# Fitting a helical minibinder to interleukin-4

The surface of interleukin-4 posed a problem of mixed chemistry. Leucines, cysteines and aromatic rings, which favor burial, lay among polar and charged groups, which need water or a hydrogen-bonding partner. A 63-residue minibinder had to accommodate both. Nothing was measured: all structures and effects on binding were computed.

The target, artiodactyl interleukin-4: MGLTSQLIPTLVCLLACTSNFVHGHKCDITLQEIIKTLNILTARKNSCMELPVTDVFAAPENTTEKETFCRASTVLRHIYRHHTCMKSLLSGLDRNLSSMANMTCSVHEAKKSTLKDFLERLKTIMKEKYSKC

The starting binder: SEREEKIRAHRTLASIHRTMKALGMEGTEEYDILRSFLLRAAHAIKHRFGDSEEIRQLIIRIA

The predicted pose of the binder on its target:
Amino acid sequence: MGLTSQLIPTLVCLLACTSNFVHGHKCDITLQEIIKTLNILTARKNSCMELPVTDVFAAPENTTEKETFCRASTVLRHIYRHHTCMKSLLSGLDRNLSSMANMTCSVHEAKKSTLKDFLERLKTIMKEKYSKC
Amino acid sequence: SEREEKIRAHRTLASIHRTMKALGMEGTEEYDILRSFLLRAAHAIKHRFGDSEEIRQLIIRIA
């Protein structure tokens, strides 16, 4: 009874089982791209992660889903317009957040956090939304 | 049974994801492809067997 004789049938069964689950997937592709970009950003060792940002999510608030996306977009837009670090990733993230918001909003004064802490909190929020899709 | 099928499916996806991380695949194109496939399968489990905290946490972990 060889290891390969068991491994191959197990792999085929697993692939077949997961293939049957793939049909009819409807989760928001834009939200998946937002999370992917956040994973890339937060995995980087970059000194600009220490930049102070207005952390609109530091305190819990009852906000609509669109307001959440809009506030996040506004904070990130300010960052990449005034700093060149990670501009392509941040602007791409902003573009996706803006499309989900489809509105304008104001960002009032809030506690400052590091960019890293803000992005980690945003990632947590987005993953929770994605798990409910 | 339906309950056994749900438990097996959840366990299988969690095991595959743990193995991918143990192999150091994070950051590779192969990891991204497999992870996307696992996420589609996890949402299919949720839609087929119903929403649960267990499946939501699995999606969060993989995402």

Initially, the binder's second and third helices gathered around the target's C-terminal end, near Tyr130 and Ser131. Each design was made from, and compared with, the best design so far.

## Ser36Gln, Ala41Val and Ala63Gln

Together, Ser36Gln, Ala41Val and Ala63Gln seemed to diminish predicted affinity. Binder Ser36 had hydrogen-bonded to target Gln32, Ala41 had grazed target Thr18, and the terminal Ala63 had rested on target Lys127 and Tyr130. Each replacement was larger, so crowding was plausible, but no reliable pose emerged to show where.

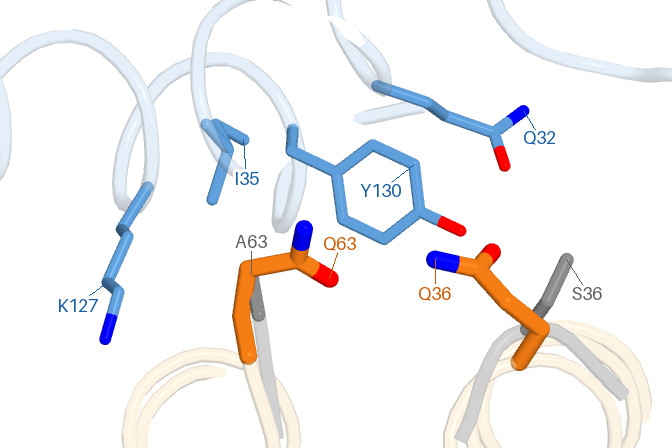
Ala63Gln and Ser36Gln near target Gln32, Ile35, Lys127 and Tyr130, with old side chains gray, new ones orange and target residues blue. Dashes in these pictures mark polar contacts in a single prediction; the text goes by what most predictions agree on, which may be fewer bonds.

## Arg8Lys

With Arg8Lys, predicted affinity was neither raised nor lowered appreciably. Neither side chain at this first-helix position held a steady contact, and the positive charge was conserved. Binder Ser36 lost its hydrogen bond to target Gln32 at no evident cost. The change was not kept.

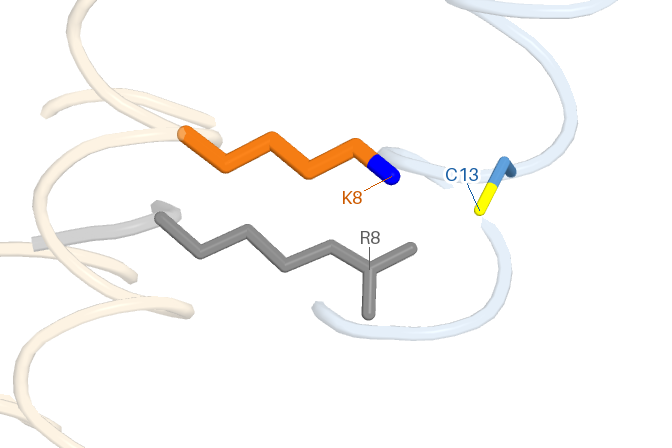
Arg8Lys with target Cys13.

## Ile59Glu

Grafting Ile59Glu onto the starting binder greatly loosened its predicted grip. The third-helix isoleucine had lain against target Tyr130 and Ser131, and the variant could not be placed confidently. A carboxylate is costly to strip of water and probably made a poor substitute for hydrocarbon beside the ring.

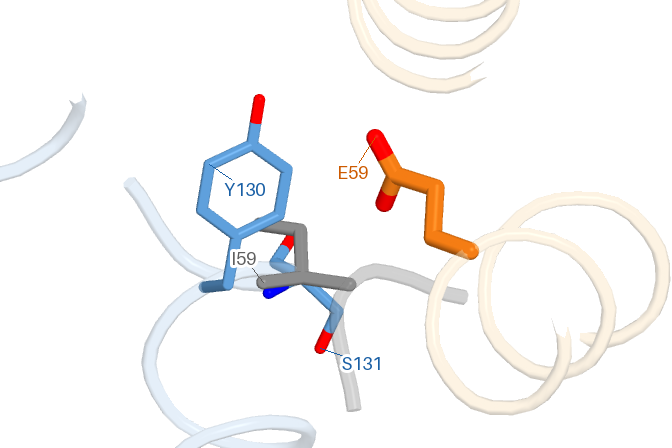
Ile59Glu beside target Tyr130 and Ser131.

## Ala63Met

The change Ala63Met made the modelled hold looser. Besides touching target Lys127 and Tyr130, the alanine had hydrogen-bonded through its backbone to target Asn39. Methionine left the pose uncertain. Like glutamine earlier, it may have been too long for this spot.

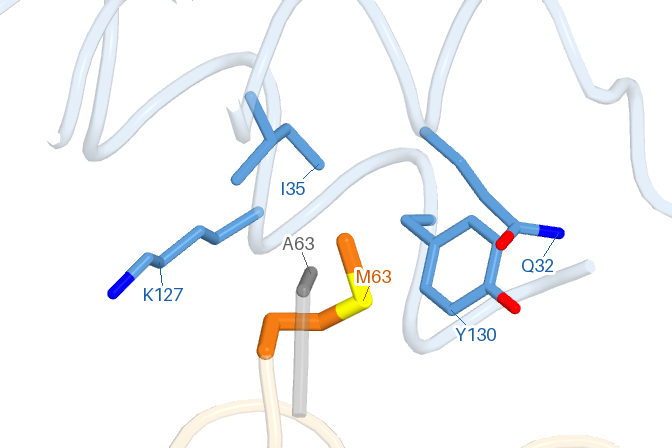
Ala63Met near target Gln32, Ile35, Lys127 and Tyr130.

## Phe37Tyr, His43Tyr and Phe49Leu

The variant with Phe37Tyr, His43Tyr and Phe49Leu was expected to bind more weakly. In the second helix, His43 had contacted target Cys27, Tyr130 and Cys133 and hydrogen-bonded to the Tyr130 backbone. Binder Phe37 had only brushed target Thr18, and Phe49 had no steady partner. The new hydroxyls may have been hard to accommodate, but without a dependable pose no single change could be blamed.

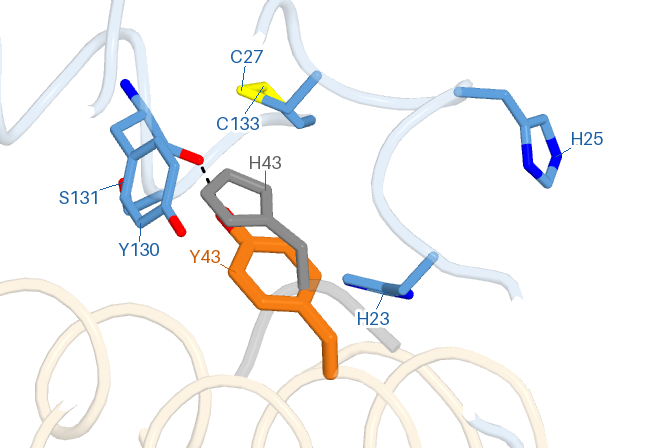
His43Tyr among target His23, His25, Cys27, Tyr130, Ser131 and Cys133.

## Lys6Met and Lys46Leu

When Lys6Met and Lys46Leu were tried, predicted binding rose sharply. Lys6 in the first helix had made no lasting contact, whereas methionine lay against target Cys13, Leu14 and Cys17. Leu46 gave up the lysine's hydrogen bonds to the backbone of target Ser131, Lys132 and Cys133, and only skimmed Ser131.

The pose shifted, bringing binder Ala9, Thr12 and Leu13 onto target Thr10, Leu7 and Leu11, respectively. A flexible, nonpolar methionine plausibly helped recruit this greasy helix, though neither change was tested alone. Both were carried forward.

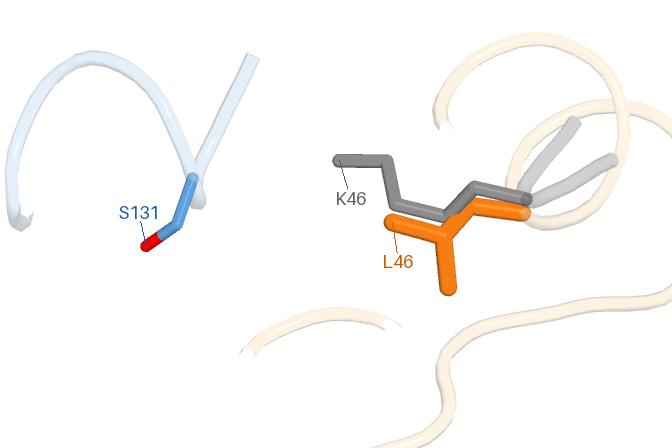
Lys46Leu beside target Ser131, with the old binder laid onto the new pose.

## Glu5Gln, Ala9Gln and Ala44Pro

Glu5Gln, Ala9Gln and Ala44Pro seemed to diminish predicted affinity severely, leaving no trustworthy pose. Binder Glu5 had touched target Thr10, Ala9 had nestled against target Thr10, Leu11 and Leu14, and Ala44 had met target Cys17 and Phe21. Glutamine could have crowded the space around position 9, or proline could have distorted the second helix.

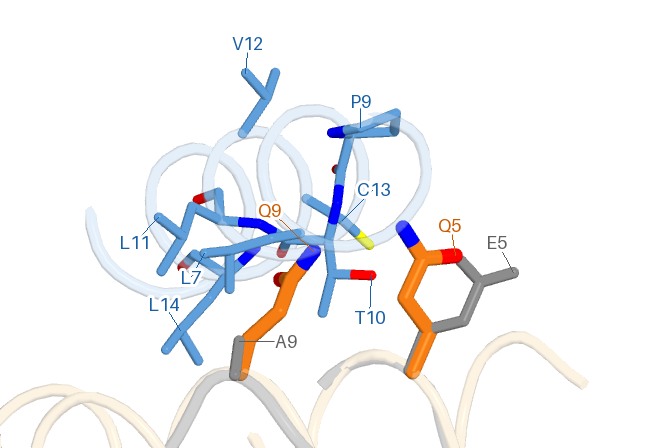
Ala9Gln and Glu5Gln along the target helix from Leu7 to Leu14, with the variant laid onto the earlier pose.

## Thr12Pro

With Thr12Pro, predicted affinity was lowered a great deal. The threonine had rested on target Leu7, and the variant found no convincing placement. Proline lacks the amide hydrogen that a helix needs, so it probably disrupted the binder's newly engaged first helix.

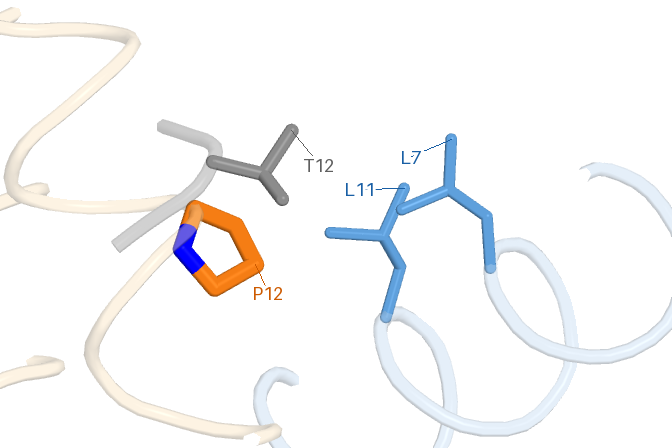
Thr12Pro near target Leu7 and Leu11, with the variant laid onto the earlier pose.

## Ile45Gln and Ala63Gly

Grafting Ile45Gln and Ala63Gly onto the best design so far loosened its modelled grip drastically, and the pose became uncertain. Binder Ile45 had lightly touched target Leu14, while Ala63 had sat against target Ile35 and Lys127 with its backbone bonded to Asn39. Both changes removed nonpolar surface, and either could have been responsible.

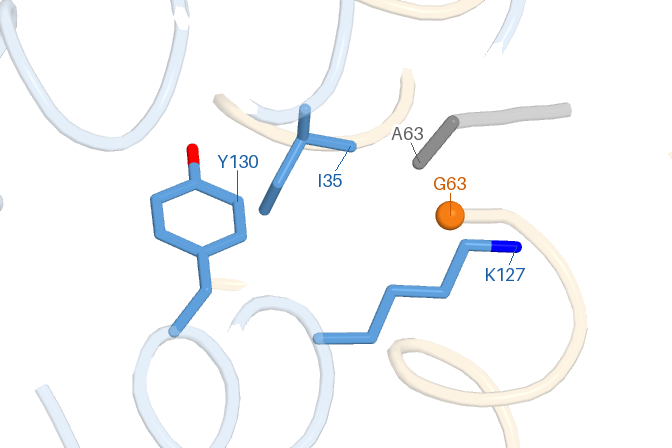
Ala63Gly near target Ile35, Lys127 and Tyr130.

## Arg8Ser and Ala9Ser

Changing Arg8 and Ala9 to serine made the predicted hold far looser. Position 8 still had no steady partner, while position 9 lost target Thr10, Leu11 and Leu14. The binder shifted, with Met6 leaving target Leu14 and Cys17 and Thr12 leaving target Leu7, although His47 gained a hydrogen bond to the target's Cys133 backbone. A hydroxyl facing leucines was the likelier cause, but paired serines could also have weakened the helix.

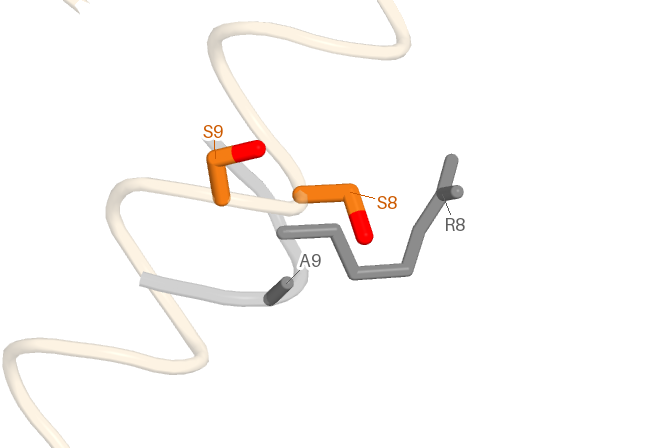
Ala9Ser and Arg8Ser, with the old binder laid onto the new pose and no target residue close enough to draw.

## Glu5His, Asp32Trp and Ile60Arg

The variant with Glu5His, Asp32Trp and Ile60Arg was expected to bind far more weakly. Binder Glu5 had touched target Thr10, Asp32 had formed a salt bridge with target Lys36, and Ile60 had lain on target Lys127 and Ser131. Tryptophan could not keep that salt bridge, and arginine brought positive charge toward a lysine. With no reliable pose, these explanations remained tentative.

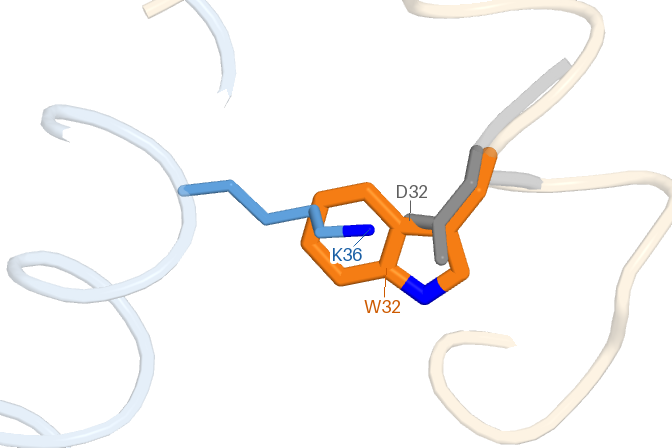
Asp32Trp near target Lys36, with the variant laid onto the earlier pose.

## Glu29Leu

When Glu29Leu was tried, computed binding dropped steeply and the pose became unreliable. This second-helix glutamate had no steady target contact, so the interface did not explain the loss.

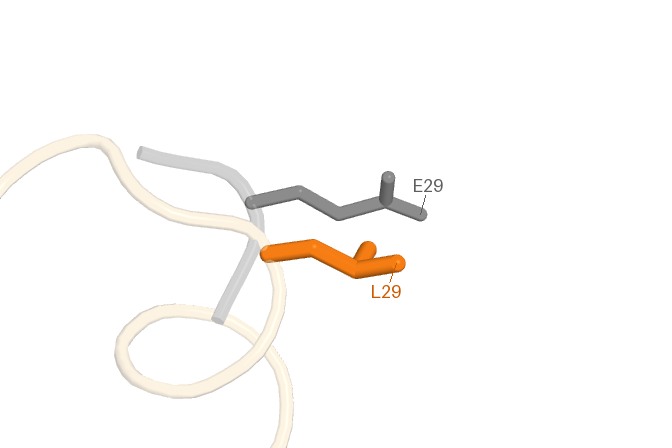
Glu29Leu, with no target residue close enough to draw.

## Arg40Lys, His43Phe and Leu46Lys

Arg40Lys, His43Phe and Leu46Lys seemed to enhance predicted affinity. Phe43 gave up histidine's hydrogen bond to the target's Tyr130 backbone, but kept contact with target Phe21, Tyr130 and Cys133 and added His23. A nonpolar ring plausibly suited these aromatic neighbors. The restored Lys46 hydrogen-bonded to the target's Ser131 backbone, and Lys40 grazed target Thr18, where arginine had also brushed Phe21.

Elsewhere, binder Ala41 lost target Leu14 and Thr18, and Arg48 lost target Cys17. All three changes were carried forward, their separate contributions unknown.

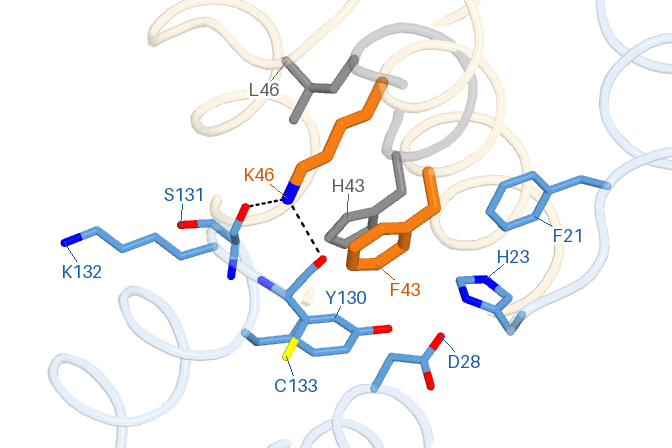
His43Phe and Leu46Lys near target Phe21, His23, Asp28 and Tyr130 through Cys133.

## Arg35Gln

With Arg35Gln, modelled affinity stayed about level. Glutamine dropped the arginine's hydrogen bond to the target's Gln32 backbone, and binder Ala63 lost its bond to target Asn39. Meanwhile, binder Lys40 gained target Phe21, and Ala41 regained target Leu14 and Thr18, perhaps compensating. The change was not kept.

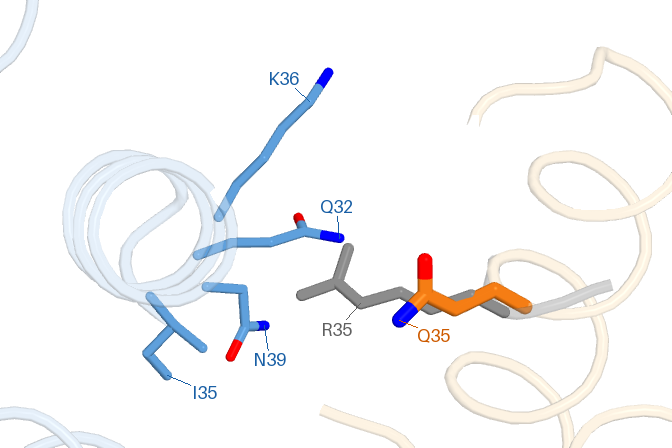
Arg35Gln near target Gln32, Ile35, Lys36 and Asn39.

## Lys40Thr

Grafting Lys40Thr onto the best design so far greatly loosened its predicted grip. The lysine's faint contact with target Thr18 vanished and the pose shifted, separating binder Met6, Leu13 and Leu39 from target Leu14, Leu11 and Gln32, respectively. So light a contact hardly explained this. Short, branched threonine may have suited the helix less well than lysine or arginine.

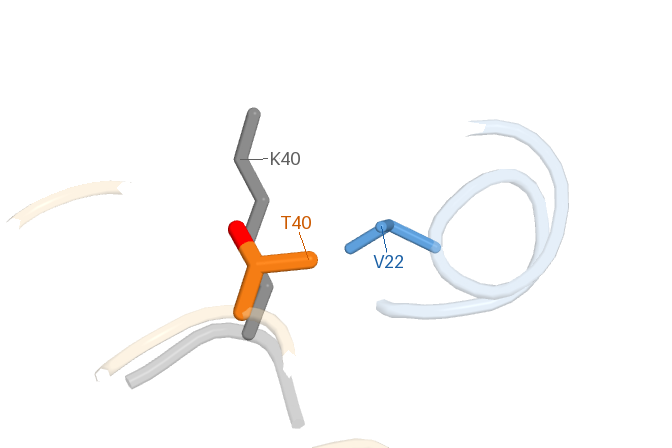
Lys40Thr with target Val22, the old binder laid onto the new pose.

## Ala42Gly

The change Ala42Gly made the predicted hold tighter, although neither residue steadily touched the target. Binder Lys40 gained target Phe21, while Leu39 lost target Gln32 and Tyr130, and Ala63 lost target Ile35. Removing a methyl group may have let the second helix settle differently, but the contacts gave no clear reason. The change was kept.

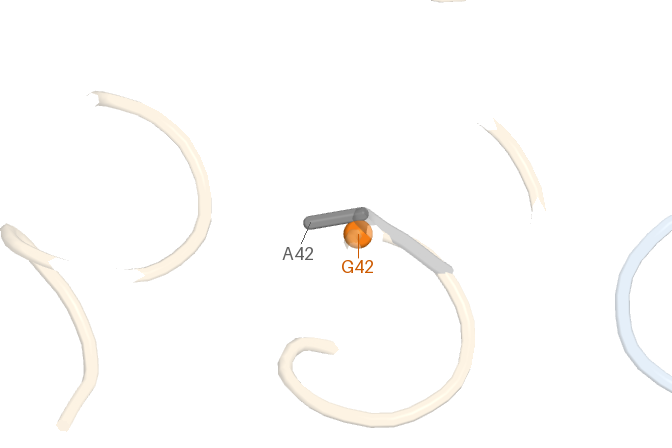
Ala42Gly, with no target residue close enough to draw.

## The resulting binder

The Ala42Gly design was the best overall, with a confidently modelled interface and far stronger predicted binding than the start. It retained Lys6Met, Arg40Lys, Ala42Gly and His43Phe, with position 46 back at lysine.

Its sequence: SEREEMIRAHRTLASIHRTMKALGMEGTEEYDILRSFLLKAGFAIKHRFGDSEEIRQLIIRIA

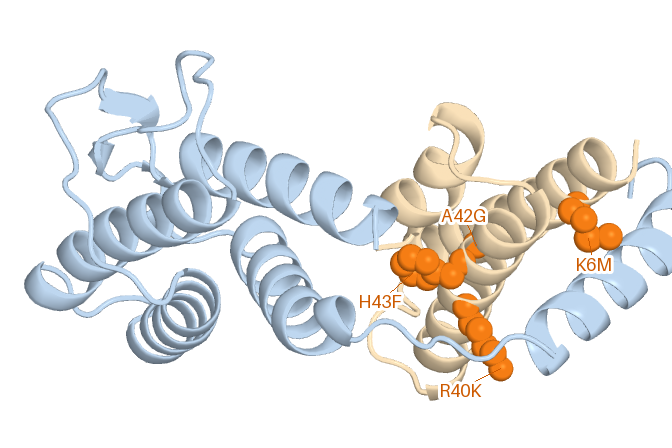
The final complex, with the target pale blue, the binder pale orange and side chains differing from the start as orange spheres.

## What this target wants

The predictions favored largely nonpolar coverage of neighboring patches. Along the target's Leu7 to Thr18 helix, the binder used a flexible Met6 and a small Ala9, supported by Thr12, Leu13, Phe37, Ala41 and Ile45. Around target Phe21, it used an aromatic Phe43, a compact Ala44, His47 and the long side chain of Lys40. Against target Lys127 through Lys132, it used hydrophobic Ile59 and Ile60, flanked by Arg56 and a small Ala63.

Single changes argued against negative charge at binder position 59, proline at 12, threonine at 40 and methionine at 63, while combined changes cast doubt on polar residues at 9. Some hydrogen bonds appeared dispensable. Positions without target contacts still mattered, since the predictions favored glycine over alanine at 42 and glutamate over leucine at 29.